Swapping side chains on a minibinder for a bacterial cupin

The binder covers a patch of a bacterial cupin type-2 domain-containing protein where several strands, with exposed nonpolar side chains, lie between loops rich in polar and charged residues. The 94-residue binder meets this surface with its second and third helices and the loop joining them.

Target sequence: MEPVNIENLKQFSKEGFRPNIIYMGTRFKIPLICMEDGQFIPPHPSAAGIFYVVEGTAEFTIVGEVKEVGAGSIVIASHGTERGIKAKGRLVVIAFHIT

Starting binder sequence: MTIEELIEKAEKKLKEYEELMKKLPKGDPEKAQDDYDFGKMVYENYMLIAKKYLEKGPKGSSVTKEEVINMLNQLIKVLEFLIKELKKDIEESQ

Co-folded model of the target and the binder:
Amino acid sequence: MEPVNIENLKQFSKEGFRPNIIYMGTRFKIPLICMEDGQFIPPHPSAAGIFYVVEGTAEFTIVGEVKEVGAGSIVIASHGTERGIKAKGRLVVIAFHIT
Amino acid sequence: MTIEELIEKAEKKLKEYEELMKKLPKGDPEKAQDDYDFGKMVYENYMLIAKKYLEKGPKGSSVTKEEVINMLNQLIKVLEFLIKELKKDIEESQ
Repeated sequence: MEPVNIENLKQFSKEGFRPNIIYMGTRFKIPLICMEDGQFIPPHPSAAGIFYVVEGTAEFTIVGEVKEVGAGSIVIASHGTERGIKAKGRLVVIAFHIT
Repeated sequence: MTIEELIEKAEKKLKEYEELMKKLPKGDPEKAQDDYDFGKMVYENYMLIAKKYLEKGPKGSSVTKEEVINMLNQLIKVLEFLIKELKKDIEESQ
């Protein structure tokens, strides 16, 4: 497969966050999540997830506990744990959903 | 296709997907639920953006008509992929 450069794939909307889907496969999916300030993904259970903050600041909520993280951070949510994301300023997160 | 037609197509695809989810996949019900949750999240966000585009028009929106069409086409392909995966699991368990 060809390498992917995410700089050209960052897409934002004031109307809602953009989960631009970089890859769809049987075993994992990769959304590039782009959020404007204050946009919000409510806490919810989901597949095991690995999240890398590419730029900006995020408030991650993991099992009711809020953690503020910046660019370069990795956040891991095991399968079935509740996770949420709130953008503090413009935010780019690459996610790896393990299914 | 128009944005309205693509929205209708996406709505029909999600309905098809939800009907298939009522069957019990023998292979991997955890993966089936994870896939559905992923597809539903994409659906809800892209449909929100598309419907607001229709409400506000091109000059009132932060996205272009082309971007909305591309988003809806991506959503439909995502749903088609997930439906195909679910059908394969259902068929192999029979």

All structures and changes in binding described here are computed predictions, and none has been measured. Each mutant is built from the best design so far, called the reference, and compared with it. Swaps always refer to the binder, and they carry forward only when a mutant becomes the reference.

1. Should D35N+Y46F+M71R+V78L be considered a downgrade from the reference? Yes, a large predicted downgrade. In the reference, binder Asp35 forms a salt bridge with target Lys29, while binder Tyr46, Met71 and Val78 rest against target Pro19, Arg18 and the Ile21/Met24 pair, respectively. The mutant cannot be placed reliably, so its contacts are unknown. Neutralizing the aspartate and putting one arginine near another are plausible causes, but neither is isolated.

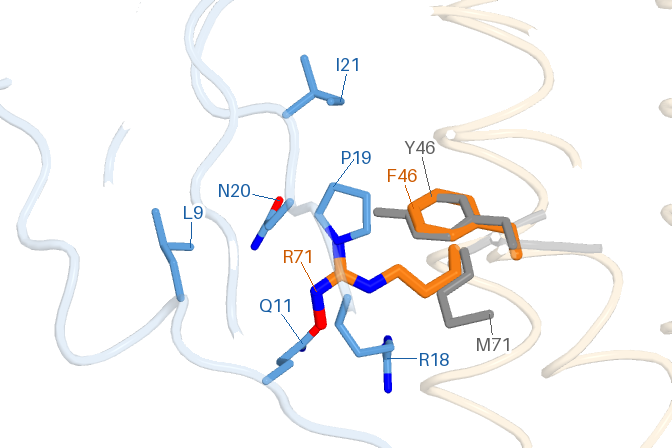
M71R and Y46F near target Arg18, Pro19 and Asn20, with old side chains in gray, new ones in orange and target residues in blue. Here and below, any dashes link polar atoms that lie close in one sampled model; a bond that most other predictions lack is treated as absent in the text.

2. Is K31H+S61R+M71Q+Q74Y likely to harm binding? Yes, it is predicted to be very harmful. Binder Tyr74 keeps the glutamine's hydrogen bond to the target Ile21 backbone but loses the one to target Asn20. Binder His31 leaves target Thr26, Gln71 still meets target Arg18, and Arg61 only grazes target Glu15. Binder Ser62 also releases target Lys14, so the damage may be spread widely.

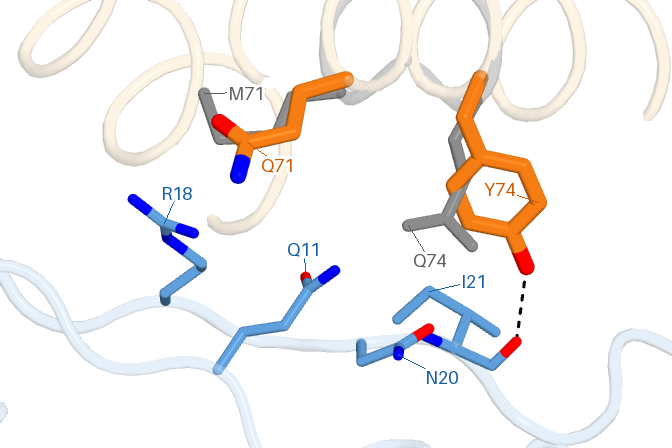
Q74Y and M71Q beside target Arg18, Asn20 and Ile21.

3. Does N45W help or harm predicted binding? Neither, really. Like the asparagine, this helix 2 tryptophan lies against target Phe17 and Pro19, and it also reaches target Ile41. However, binder Met41 loses target Phe17, so the large ring may simply trade one contact for another. The reference stays.

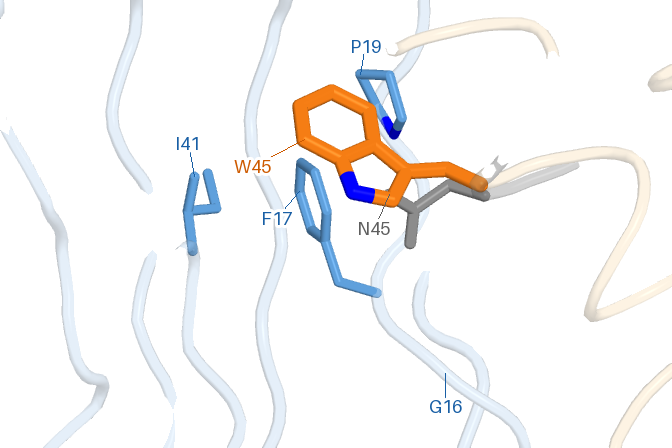
N45W with target Phe17, Pro19 and Ile41.

4. Does D34E count as a step down from the reference? Yes, a predicted downgrade. The longer acid on helix 2 still touches target Ala47 and hydrogen-bonds to target His79. Farther off, the backbone of binder Ser62 loses its bond to target Glu15. The extra length might shift the binder, but the local contacts do not explain the result.

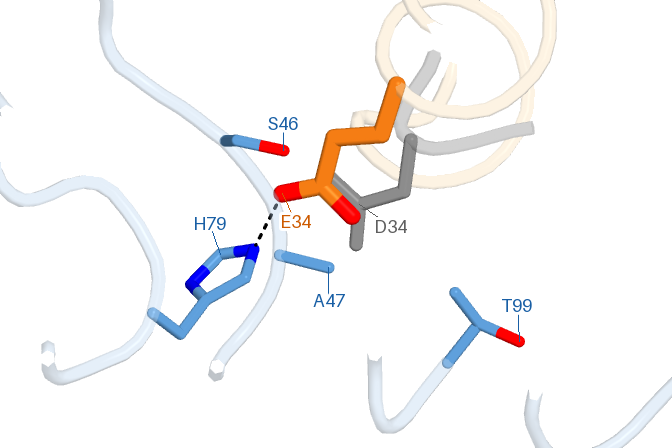
D34E near target Ala47, His79 and Thr99.

5. Is Y46E+L82A expected to hurt binding? Yes, it is likely harmful. Binder Tyr46 covers target Pro19, which the glutamate only brushes, and alanine is too short to replace binder Leu82 against target Met24. Binder Phe38 loses target Met24 too. New hydrogen bonds to the target backbone apparently cannot make up for the lost nonpolar contact.

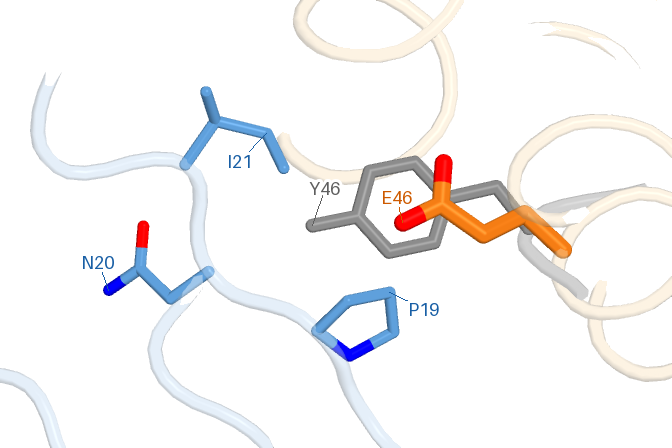
Y46E beside target Pro19, Asn20 and Ile21.

6. Put plainly, does F38D help or harm? It harms predicted binding severely. From helix 2, the phenylalanine nestles among target Ile21, Met24, Lys29, Pro31 and His97. Aspartate gives all of that up for a hydrogen bond to target Ser46. A small, charged group probably leaves this largely nonpolar site unfilled.

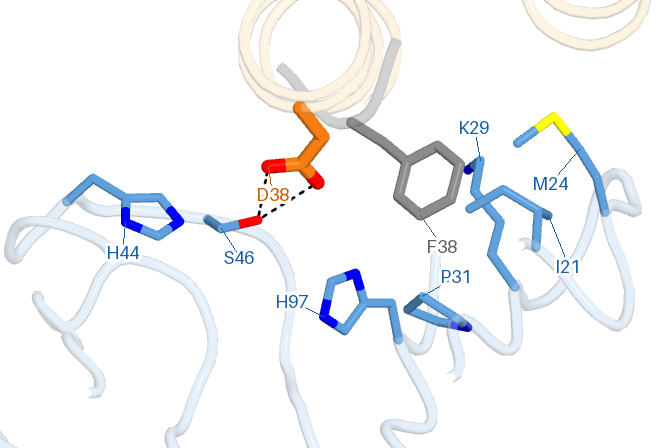
F38D among target Ile21, Met24, Lys29, Pro31, Ser46 and His97.

7. Should I7L+E30R+N45Y+L48P be considered a downgrade? No, it is predicted to be essentially a lateral move. Binder Arg30 touches target His79 and binder Tyr45 touches target Phe17 and Pro19, as their predecessors do. Binder Leu7 and Pro48 make no lasting target contact, although proline can strain a helix. Gains and losses elsewhere may cancel, and the reference stays.

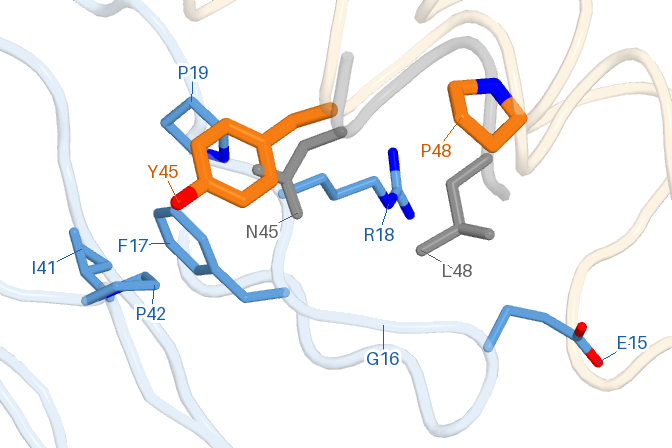
N45Y and L48P near target Glu15, Phe17 and Pro19.

8. Is F38R likely to be harmful to binding? Yes, very harmful in the prediction. Arginine hydrogen-bonds to target Ser46 and His97 and leans on the histidine, but abandons target Ile21, Met24, Lys29 and Pro31. Since either charge fares badly here, the site probably needs the ring's nonpolar bulk.

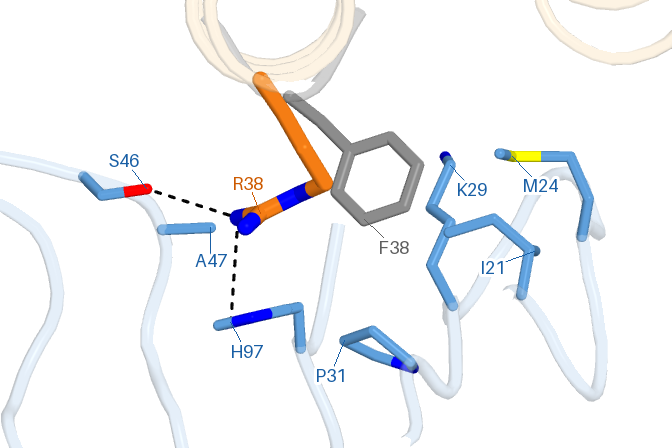
F38R with target Ile21, Met24, Pro31, Ser46 and His97.

9. Does K31P+D34N+I49L+E85K help or harm binding? It does great harm, as modelled. Binder Pro31 loses target Thr26 and Thr99, and binder Asn34 lacks the aspartate's hydrogen bond to target His79. Binder Leu49 exchanges target Gly16 for Arg18. Binder Lys85 drops the hydrogen bond to target Thr26 and brings positive charge near target Lys29. Any of these could contribute.

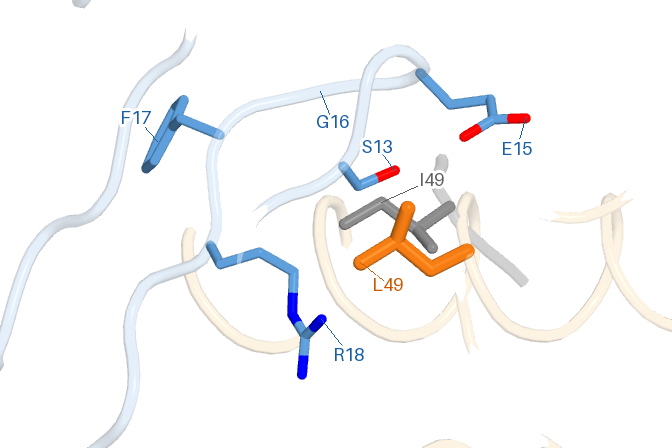
I49L beside target Ser13, Glu15, Gly16 and Arg18.

10. Is E30R+E44D a downgrade from the reference? No, a predicted upgrade, and it becomes the reference. Where glutamate only touches target His79, binder Arg30 adds a hydrogen bond. Binder position 44 stays off the target. Elsewhere, binder Asp34 reaches target Thr99 and binder Glu67 forms a salt bridge with target Arg18. The arginine is a plausible contributor, but it is not tested alone, and it lacks that bond in mutant 7.

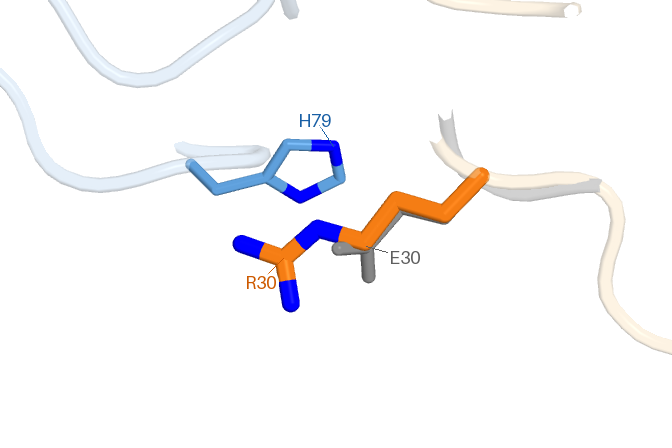
E30R beside target His79.

11. Should we expect N45Q to hurt binding? No, it is likely beneficial, and this mutant is the new reference. In the previous one, binder Asn45 touches only target Phe17. Glutamine keeps that contact, hydrogen-bonds to the same residue's backbone and reaches target Pro19. The longer arm seems to place its amide better, offering something the aromatic rings tried here do not.

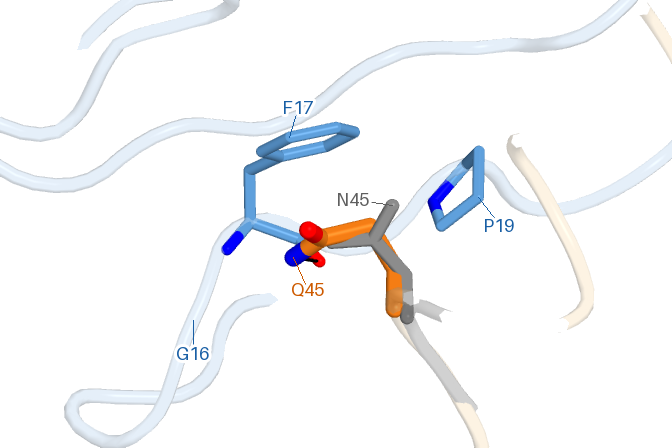
N45Q with target Gly16, Phe17 and Pro19.

12. Does R30L+Y46S+V78F+F81Y help or harm? It harms predicted binding badly. Binder Leu30 cannot hydrogen-bond to target His79, and binder Ser46 no longer reaches target Pro19. On helix 3, Phe78 keeps target Ile21 and Met24, and Tyr81 adds a bond to the target Met24 backbone. Yet binder Phe38 loses that methionine, perhaps through crowding, and the salt bridge to target Arg18 disappears.

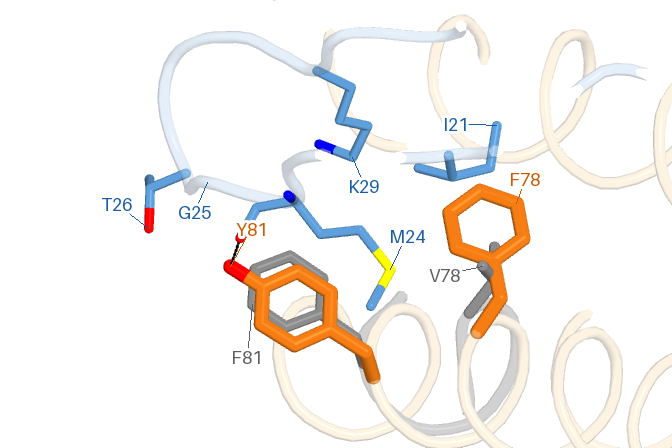
F81Y and V78F near target Ile21, Met24 and Gly25.

13. Should S61Y+V63H be counted as a downgrade? Yes, a large predicted one. Both loop residues gain contact, Tyr61 against target Glu15 and His63 through a hydrogen bond to target Ser13. Between them, though, binder Ser62 loses its bond to the target Lys14 backbone, and helix 2 loses contacts with target Arg18 and Ile21. The larger side chains may unseat the loop.

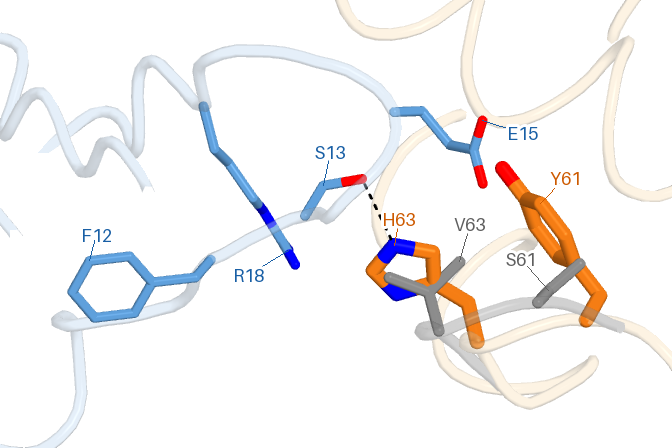
V63H and S61Y beside target Ser13 and Glu15.

14. Is R30L+K31E+Y46H+S62N likely to be harmful? Yes, binding is predicted to weaken. Binder Leu30 again gives up the hydrogen bond to target His79. Binder Glu31 removes a like charge near target Lys29 but loses target Thr26, while binder His46 retains target Pro19. Binder Asn62 holds target Lys14 yet lacks the serine's bonds to target Glu15. The missing hydrogen bonds probably contribute.

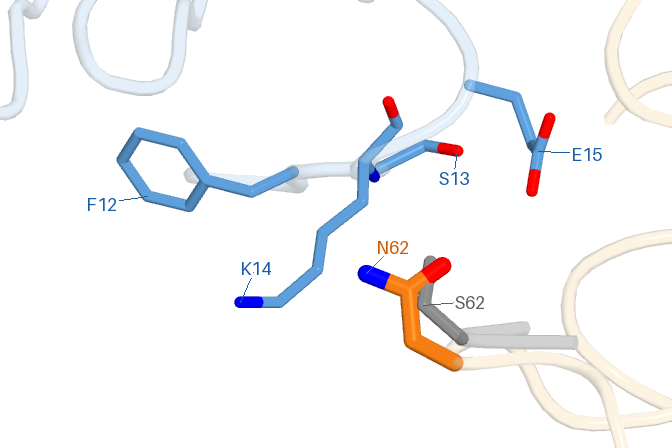
S62N with target Ser13, Lys14 and Glu15.

15. In plain terms, does M71I help or harm? It harms predicted binding. The helix 3 methionine lies against target Arg18, whereas isoleucine makes only glancing contact. A shorter, branched side chain probably cannot reach as far along the arginine.

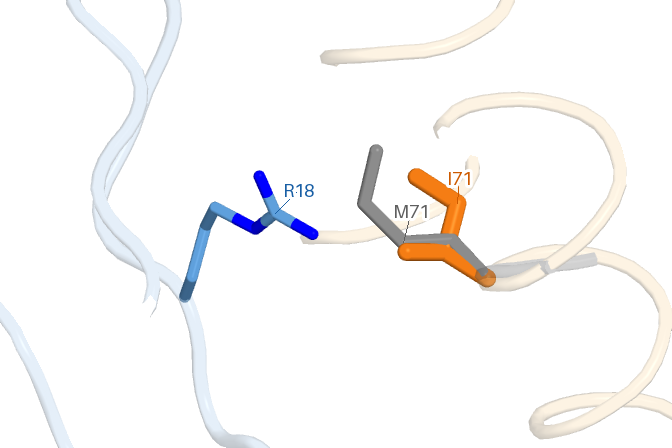
M71I beside target Arg18.

16. Is M41F a step down from the reference? No, the prediction is essentially a lateral move. Phenylalanine keeps the methionine's contacts with target Phe17 and Pro19 and adds target Ile41, while binder Ile49 loses target Arg18. As with Trp45, reaching that target isoleucine brings no net gain, and the reference stays.

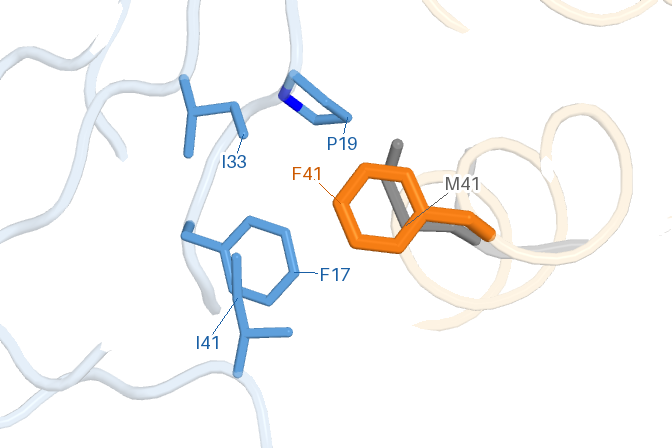
M41F among target Phe17, Pro19 and Ile41.

17. Is P29R+Q33E+S61T+K77W expected to harm binding? No, it is likely beneficial, and it becomes the reference. Binder Lys77 has no lasting target contact, but tryptophan there lies across target Ile21 and Met24. Binder Thr61 settles against target Glu15, which serine only skims, and binder positions 29 and 33 stay off the target. The binder Asp34 backbone also gains a bond to target His97. Added nonpolar cover is an appealing explanation, though no swap is isolated.

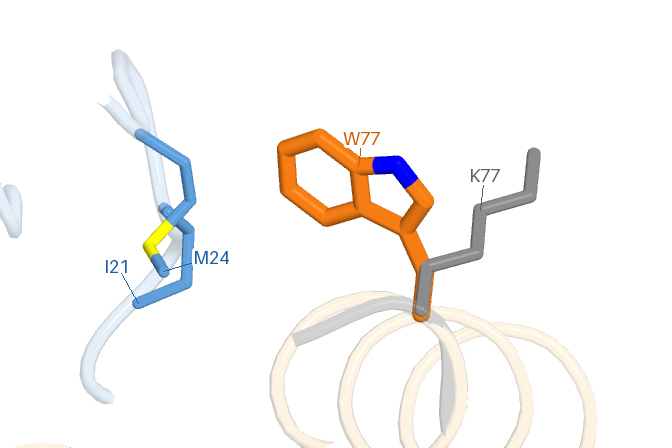
K77W beside target Ile21 and Met24.

18. Does K31D+M41L+Q45M+S62Q help or harm binding? It is predicted to do serious harm. Binder Asp31 leaves target Thr26, and binder Leu41 keeps target Phe17 but loses target Pro19 and Pro31. Binder Met45 has no amide to offer the target Phe17 backbone, and binder Gln62 loses the serine's hydrogen bonds to target Lys14 and Glu15. These losses probably add up.

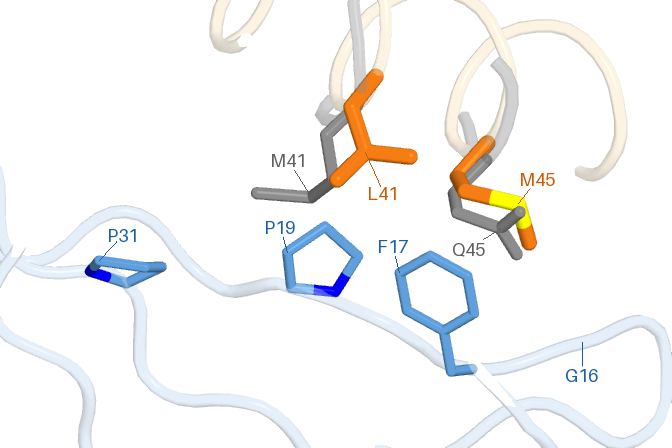
Q45M and M41L near target Gly16, Phe17, Pro19 and Pro31.

The best design is mutant 17, carrying P29R+E30R+Q33E+E44D+N45Q+S61T+K77W. It is predicted to bind far better than the starting design, and its interface is modelled with confidence.

Final binder sequence: MTIEELIEKAEKKLKEYEELMKKLPKGDRRKAEDDYDFGKMVYDQYMLIAKKYLEKGPKGTSVTKEEVINMLNQLIWVLEFLIKELKKDIEESQ

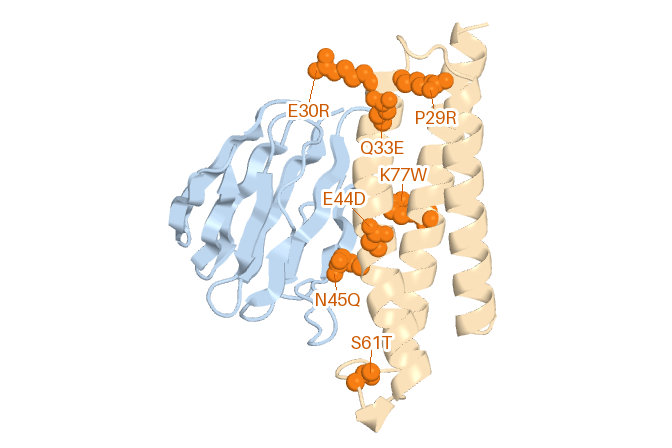
The whole final complex, with the target in pale blue, the binder in pale orange and side chains that differ from the start as orange spheres.

The predictions favor a nonpolar center ringed by well-placed hydrogen bonds. Binder Phe38 has the clearest support, filling the site formed by target Ile21, Met24, Lys29, Pro31 and His97. In the best design, binder Trp77, Val78, Phe81 and Leu82 extend the cover over target Met24, and binder Tyr46 rests on target Pro19. Binder position 41 accepts methionine or phenylalanine against target Phe17.

Around this center, length seems to matter. Single swaps favor glutamine at binder position 45 for the target Phe17 backbone, aspartate over glutamate at 34 for target His79, and methionine over isoleucine at 71 for target Arg18. Evidence is less direct for the other polar partners: binder Arg30 with target His79, Asp35 with target Lys29, Ser62 with target Lys14 and Glu15, Glu67 with target Arg18, Gln74 with target Asn20, and Glu85 with target Thr26.

Above all, the predictions argue against a charged residue at binder position 38. From combined swaps, they also caution against replacing binder Lys31 or Ser62, putting small or acidic residues at 46, and enlarging both loop positions 61 and 63. An added contact is no guarantee of better predicted binding when it comes at the expense of an existing one.